Mutating a minibinder against a CopG family ribbon-helix-helix protein

The target is a ribbon-helix-helix protein of the CopG family from Singulisphaera.

Target sequence: MGFPHEASLASGIAISGQATARIERNLGMTPEAGRFLADLASRSGHSEGDVIRLALGMFRTALDAKETGKHFGVASSPESLDIELVGF

Starting binder: SKRIEFDPGMSLSERVKAAKELYSEALKIADKIGSEEAEKAAELIGALGFAFVFLGADDDDDDDDDLELIEELMEEADDDDFEEAKFLLVIHDS

Backbone model:
Amino acid sequence: MGFPHEASLASGIAISGQATARIERNLGMTPEAGRFLADLASRSGHSEGDVIRLALGMFRTALDAKETGKHFGVASSPESLDIELVGF
Amino acid sequence: SKRIEFDPGMSLSERVKAAKELYSEALKIADKIGSEEAEKAAELIGALGFAFVFLGADDDDDDDDDLELIEELMEEADDDDFEEAKFLLVIHDS
């Protein structure tokens, strides 16, 4: 009892490692970005791959907000907008 | 409110600087709130800033393969990890 479930886990791990390596290679053009990613992973307790996956989810959310003419940012309460991300 | 710009014309170094500023500001907000949930969200906001560094809307020519792999990984994500980040994220009508 572990046919597709076990295979999926192994595939997921392998894909995750490849994705991280490719993104790190792309970041080789900006060594500061590579250090930033490593620092985020270390501080958050996530792997670099997990940090990247989370980043992509939030980035998609930001693009969706922009496409619908909404403001996107960070705030201490739902009714405020302490930091607005613009220009993207 | 403070505005942090991620302009497609910015260099990668400038985008990294903006992402670090975003992370620093998010940490300050989490400190004011003082909760573990806010601290976790601030760490994930740093990841958002990193996404703008990596996926800036520049004329990069060969990022299609990486983006497809990333999209597949996002589709296979089981849980709502970025629900934690949404603790500090806001979307307001224009």

None of these binders has been made or assayed; all structures and effects on binding are predictions.

The first mutant combines R3→N, Y23→F, I29→N and L44→F. In the parent sequence, here the starting binder, R3 forms a salt bridge with target E84, Y23 rests on target F36, L40 and R43, I29 on target S76, D82 and I83, and L44 on target L54. Predicted affinity falls sharply. No reliable binding arrangement emerges, so blame cannot be assigned, though losing both a charge pair and a nonpolar contact may contribute.

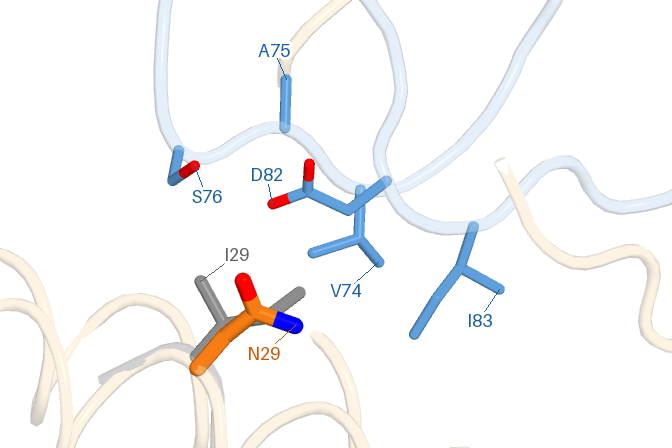
I29→N beside target V74, S76, D82 and I83, with the old side chain gray, the new one orange and target residues blue. Dashes in these pictures mark polar contacts in a single prediction; the text goes by what most predictions agree on, which may be fewer bonds.

L22→D and S94→M change a leucine lying against target L85 and a terminal serine that grazes target G69 and H71. The mutant badly underperforms in silico. Its position on the target is uncertain, but a carboxylate would be a poor neighbor for a leucine.

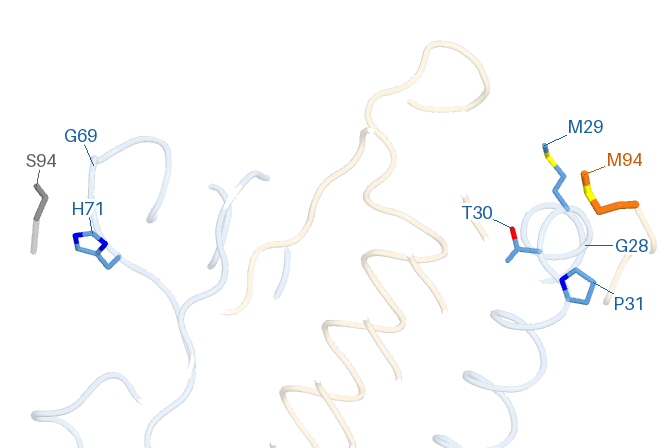
S94→M, overlaid on the parent complex, near target G69 and H71.

A19→T and A85→V enlarge two alanines, which touch target F36 and M58 respectively. The result is a large drop in predicted affinity. The binder shifts: T19 still meets target F36, but V85 has no lasting contact. These sites may lack room for branched side chains.

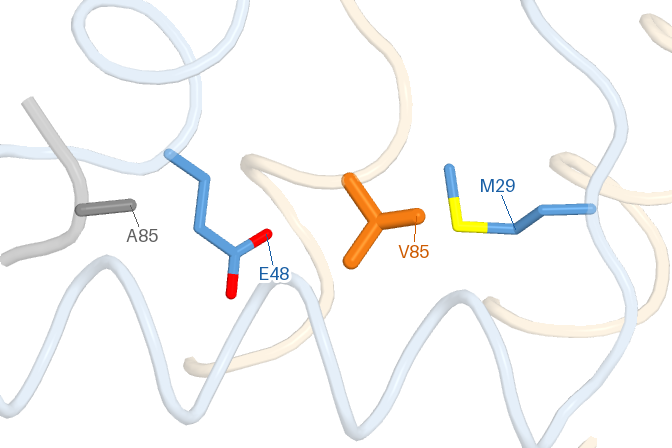
A85→V, with the parent overlaid on the mutant complex, and target M29 and E48.

Next come I4→F, Y23→I, A47→D and D65→Q. I4 touches target I83, Y23 the target helix bearing F36, and A47 target A55, while D65 pairs with target R22. This mutant performs far worse in silico. It has no dependable modelled complex; a charge placed against target A55 is one of several possible causes.

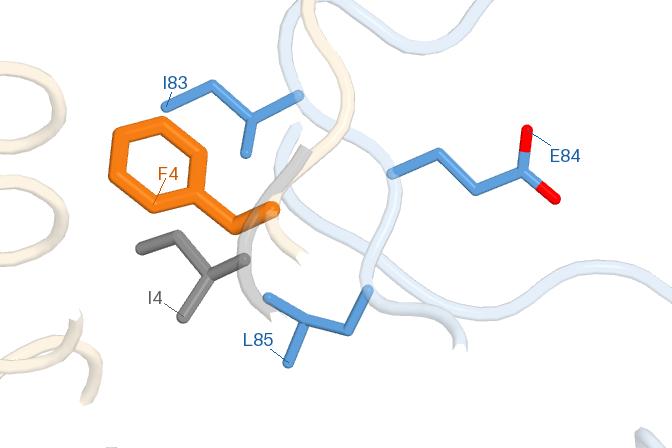
I4→F beside target I83, E84 and L85.

V16→L lengthens a side chain touching target E32 and A33, and A77→T alters a loop residue with no consistent contact. Predicted affinity rises, and this mutant becomes the parent sequence. L16 additionally reaches target F36, T77 brushes target R53, G57 and R60, and binder D79 gains a salt bridge to that R60. Either mutation may help by filling spare space.

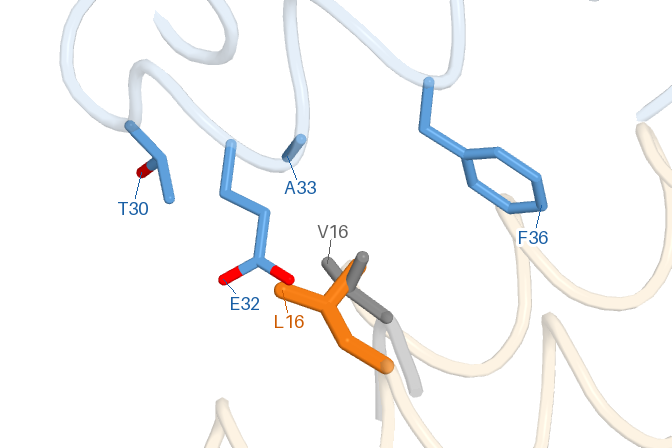
V16→L with target T30, E32, A33 and F36.

E43→Q and A47→L follow. E43 contacts target R43 and hydrogen-bonds to the backbone of target S44; A47 faces target A55. Computed affinity falls steeply. Q43 loses the hydrogen bond, while L47 meets target L40, V51, L54, A55 and M58. More contact need not mean better fit: leucine may crowd a space suited to alanine.

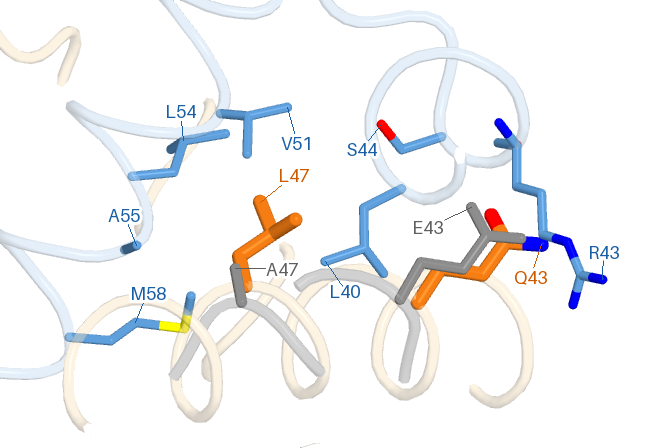
A47→L and E43→Q among target L40, R43, S44, V51, L54, A55 and M58.

Y23→N is paired with L48→F. The tyrosine covers target F36 and L40 and hydrogen-bonds to target R43; the leucine touches target M58 and F72. The pair underperforms in silico. N23 retains only target F36, whereas F48 adds target F59, A62, L85 and F88. Lost coverage at 23 or crowding at 48 could be responsible.

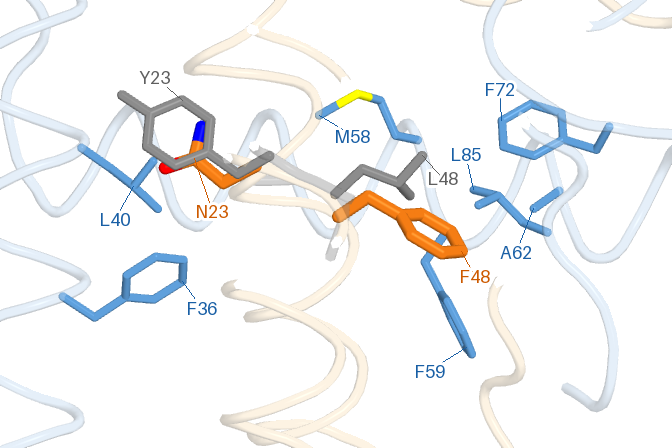
L48→F and Y23→N with target F36, L40, M58, F59 and F72.

Another mutant carries K2→E, D7→E, F54→Y and L89→G. K2 pairs through its backbone with target D82 and E84, D7 skims target G87, F54 meets target N26 and L27, and L89 lies on target M58 and F72. Predicted affinity declines. E2 and E7 keep the old contacts, and Y54 lies against target L27, M29 and A33. G89 bonds to the backbone of target A75 but gives up the leucine's packing, a plausible cost.

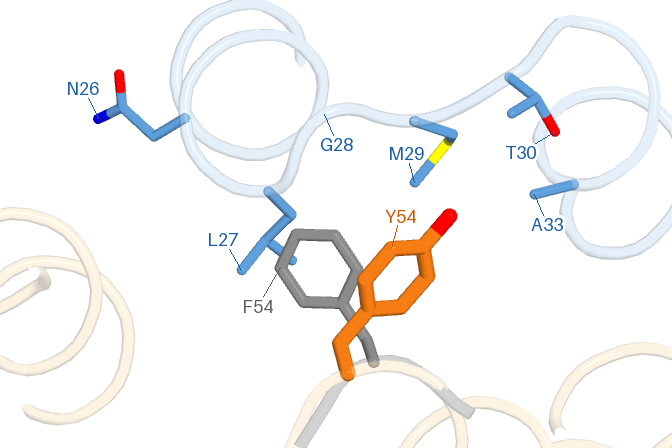
F54→Y near target N26, L27, M29 and A33.

L48→F returns with Y23→K, again replacing the residues against target M58 and F72 and against target F36, L40 and R43. Here too the mutant underperforms in silico. F48 spreads as before. K23 forms a salt bridge with target D39, but leaves target F36 and sits near the like charge of target R43. Since both F48 mutants also lose Y23, the two effects cannot be separated.

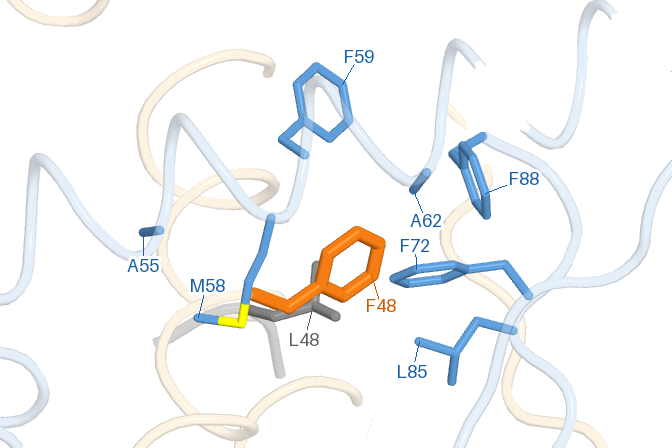
L48→F among target M58, F59, A62, F72, L85 and F88.

L12→E, L55→A, V90→K and H92→V are made together. L12 touches target T30, and L55 target L56 and F59. V90 and H92 pair with the target backbone at G73 and H71, and H92 also bonds to that of target P78 and S80. The mutant outperforms the parent sequence in silico and replaces it. E12 hydrogen-bonds to target T30, A55 keeps target F59, the strand pairing survives, and binder D93 gains a salt bridge with target K70. The new polar contacts may explain the gain, although no mutation is isolated.

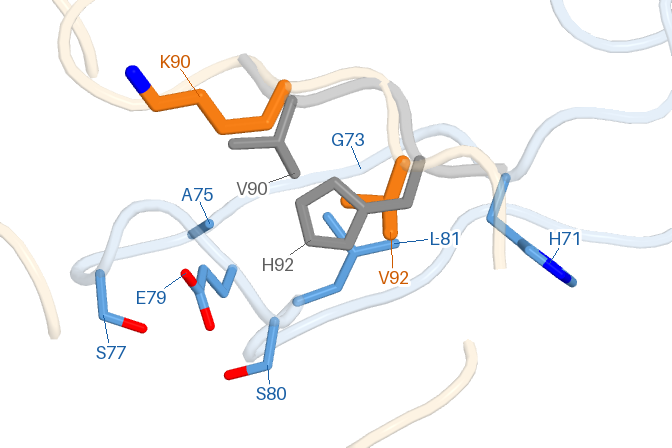
V90→K and H92→V alongside target H71, G73, A75, S80 and L81.

I4→R and A51→F alter a strand residue touching target I83 and an alanine facing target A55 and F59. Predicted affinity falls. R4 preserves the backbone pairing but trades target I83 for L85. F51 adds target L56, while binder M74 and T77 lose hydrogen bonds to the target, suggesting that the ring displaces its neighbors.

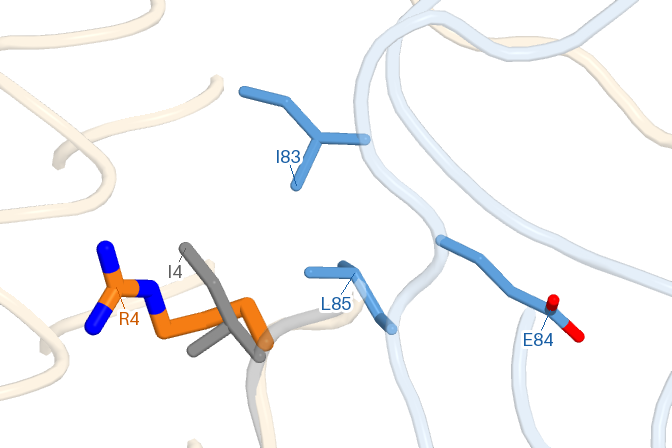
I4→R beside target I83, E84 and L85.

L73→W and L88→Y introduce aromatic rings. L73 lies on target R53 and L56, and L88 bonds to the backbone of target A75. In silico, the mutant underperforms by a wide margin. Y88 keeps its bond, but W73 exchanges target L56 for I23, and binder M74 also leaves target L56. Tryptophan is probably too bulky here.

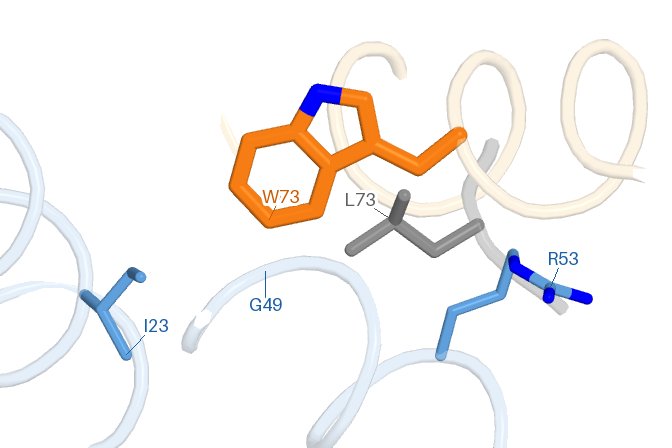
L73→W, with the parent overlaid on the mutant complex, near target I23, G49 and R53.

Now L16→F, I29→H, F54→W and D93→P are combined. L16 touches target E32, A33 and F36, I29 target D82 and I83, and F54 target L27 and L56; D93 pairs with target K70. Modelled affinity drops. F16 finds no new partners, H29 hydrogen-bonds to target D82, and W54 adds target M29 and I52. P93 forfeits the salt bridge, and binder E12 loses a bond to target T30, perhaps outweighing those additions.

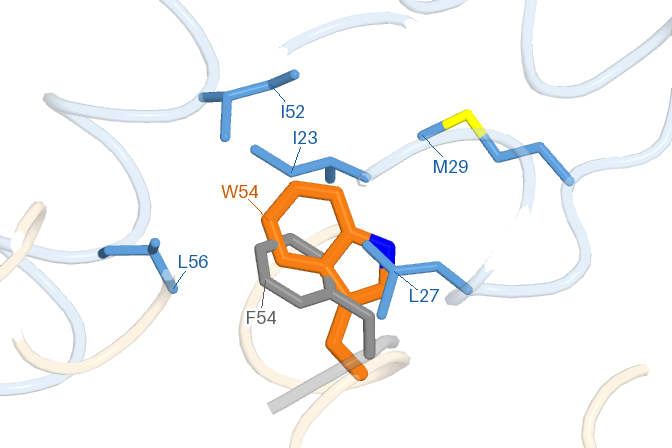
F54→W among target I23, L27, M29, I52 and L56.

I4→V and E43→Q modify residues touching target I83 and S44 respectively. Predicted affinity is essentially unchanged, and the parent sequence is retained. V4 and Q43 both preserve those contacts. The apparent tolerance of Q43 suggests that A47→L was the costly mutation in their earlier pairing.

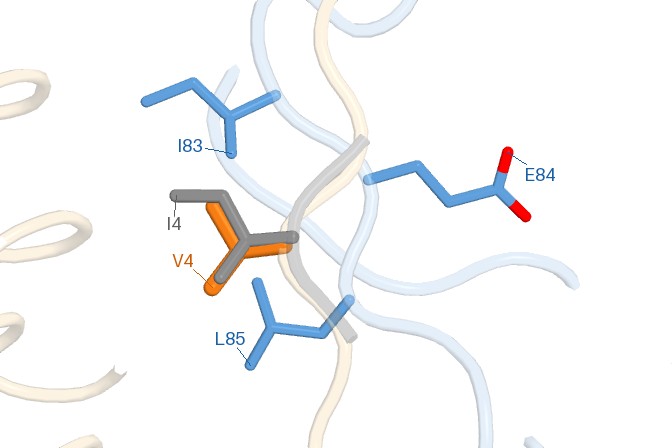
I4→V beside target I83, E84 and L85.

E25→P changes a helix residue touching target I83, and F82→L shrinks one covering target G57 and M58. The mutant underperforms in silico. P25 keeps its contact, while L82 swaps target M58 for L54. Proline may distort the helix, or leucine may cover less well than the ring.

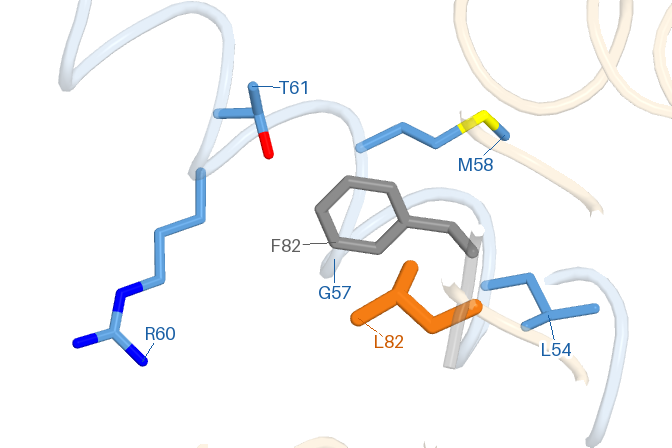
F82→L near target L54, G57, M58, R60 and T61.

With L22→Q and E43→F, the old contacts are target I83 and L85 for the leucine and target S44 for the glutamate. Predicted affinity plunges. No trustworthy complex is obtained, echoing the mutant with L22→D and hinting that position 22 needs a nonpolar residue.

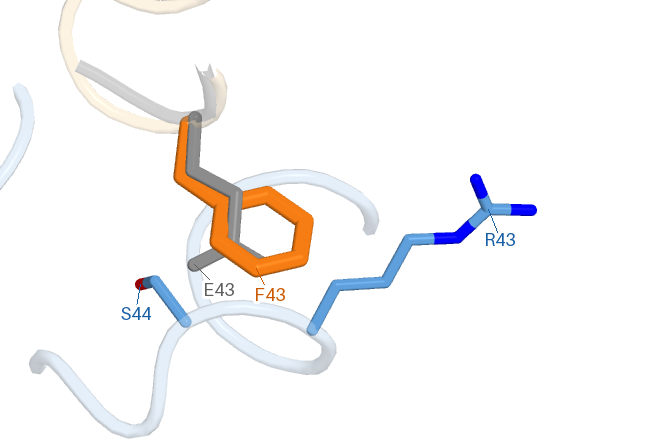
E43→F beside target R43 and S44.

S1→P replaces the terminal residue next to target D82, and E37→K reverses a charge with no persistent target contact. This mutant outperforms in silico and becomes the parent sequence. P1 rests on target L81, binder R3 recovers a salt bridge with target E84, and binder F6 gains target L85. The first strand may be better seated; K37 stays off the interface, so contacts reveal nothing of its role.

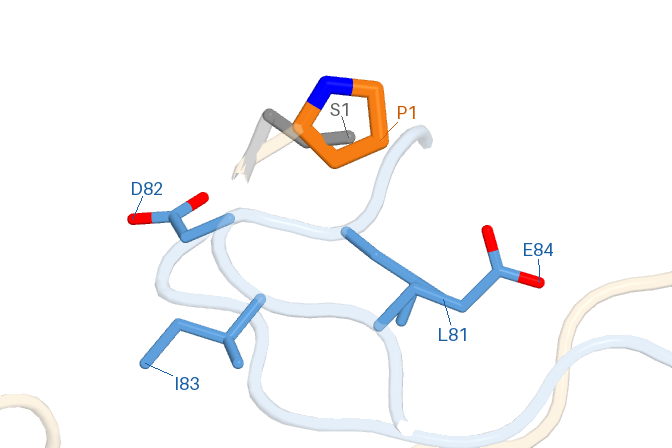
S1→P with target L81, D82, I83 and E84.

L73→Q and M74→Q make two neighbors polar. L73 touches target A19, I23 and L56, and M74 target L56, F59 and R60. A large fall in predicted affinity follows. Neither glutamine holds a lasting contact, presumably because amides suit this largely nonpolar surface poorly.

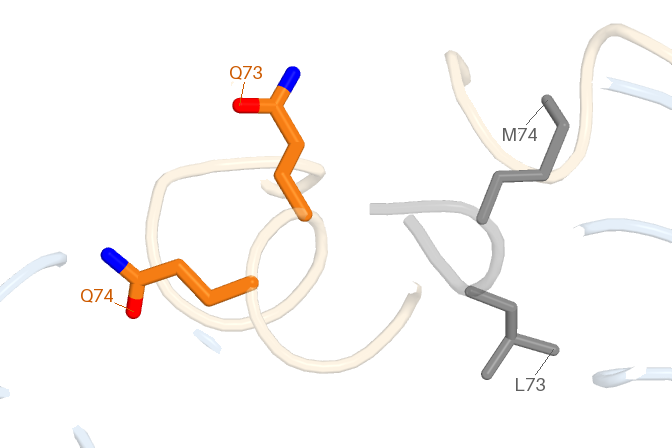
L73→Q and M74→Q, with the parent overlaid on the mutant complex and no target residue near enough to draw.

F54→Y is combined with T77→A. F54 lies on target L27 and L56, while T77 touches target R53 and G57 and hydrogen-bonds to the backbone of that arginine. Predicted affinity falls. Y54 leaves target L56 for M29 and A33, and binder E12 loses its bonds to target T30. A77 keeps only a backbone bond, now to target R60. Either adding one hydroxyl or removing the other could account for the loss.

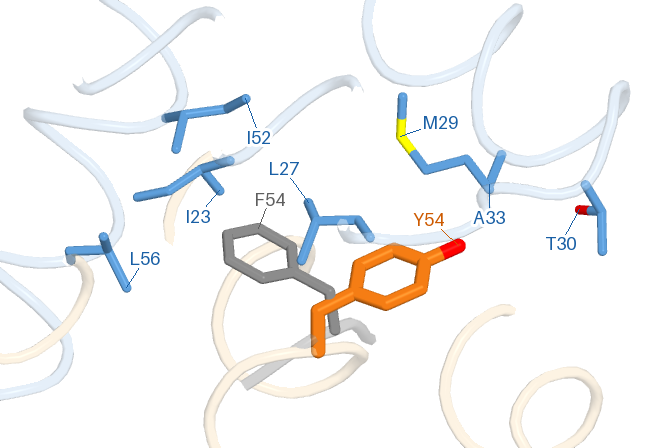
F54→Y among target L27, M29, A33 and L56.

The best design overall carries S1→P, L12→E, V16→L, E37→K, L55→A, A77→T, V90→K and H92→V. It far outperforms the starting binder in silico, and its interface is modelled with confidence.

Final binder: PKRIEFDPGMSESERLKAAKELYSEALKIADKIGSEKAEKAAELIGALGFAFVFAGADDDDDDDDDLELIEELMEETDDDDFEEAKFLLKIVDS

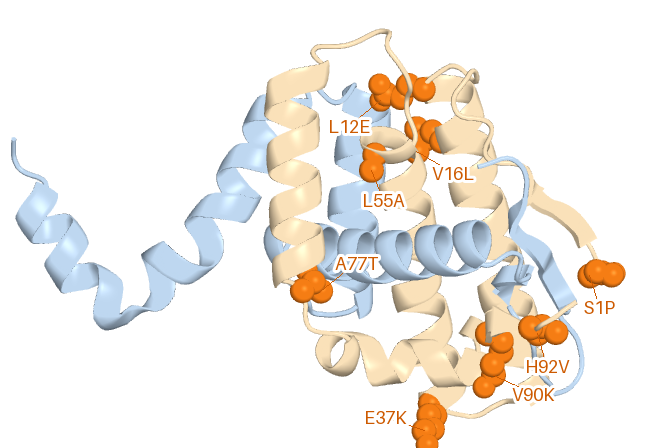
The final complex, with the target pale blue, the binder pale orange and the mutated side chains as orange spheres.

The predictions favor a binder that pairs two strands with the target and fills the nonpolar surfaces between them. Binder residues 2 to 6 run along target D82 to F88, and residues 88 to 92 along target H71 to A75. Because these bonds use the backbone, some side chains can vary, with isoleucine or valine serving at position 4.

The favored packing comes from nonpolar side chains of matched size: binder L16, Y23 and F50 on target F36; L22 on target L85; L48, F52, F82 and L89 around target M58, F59 and F72; and F54, L73 and M74 on target L56. Binder positions 47, 51 and 85 appear best left as alanine. Polar groups suit sites with a partner, as binder E12 has in target T30, T77 in target R53, R3 in target E84 and D93 in target K70.

Although mutations were always evaluated in groups, the predictions argue against polar residues at binder positions 22, 73 and 74, against removing Y23 or L89, and against larger side chains at 47, 48, 51, 54 and 73, even where they touch more of the target.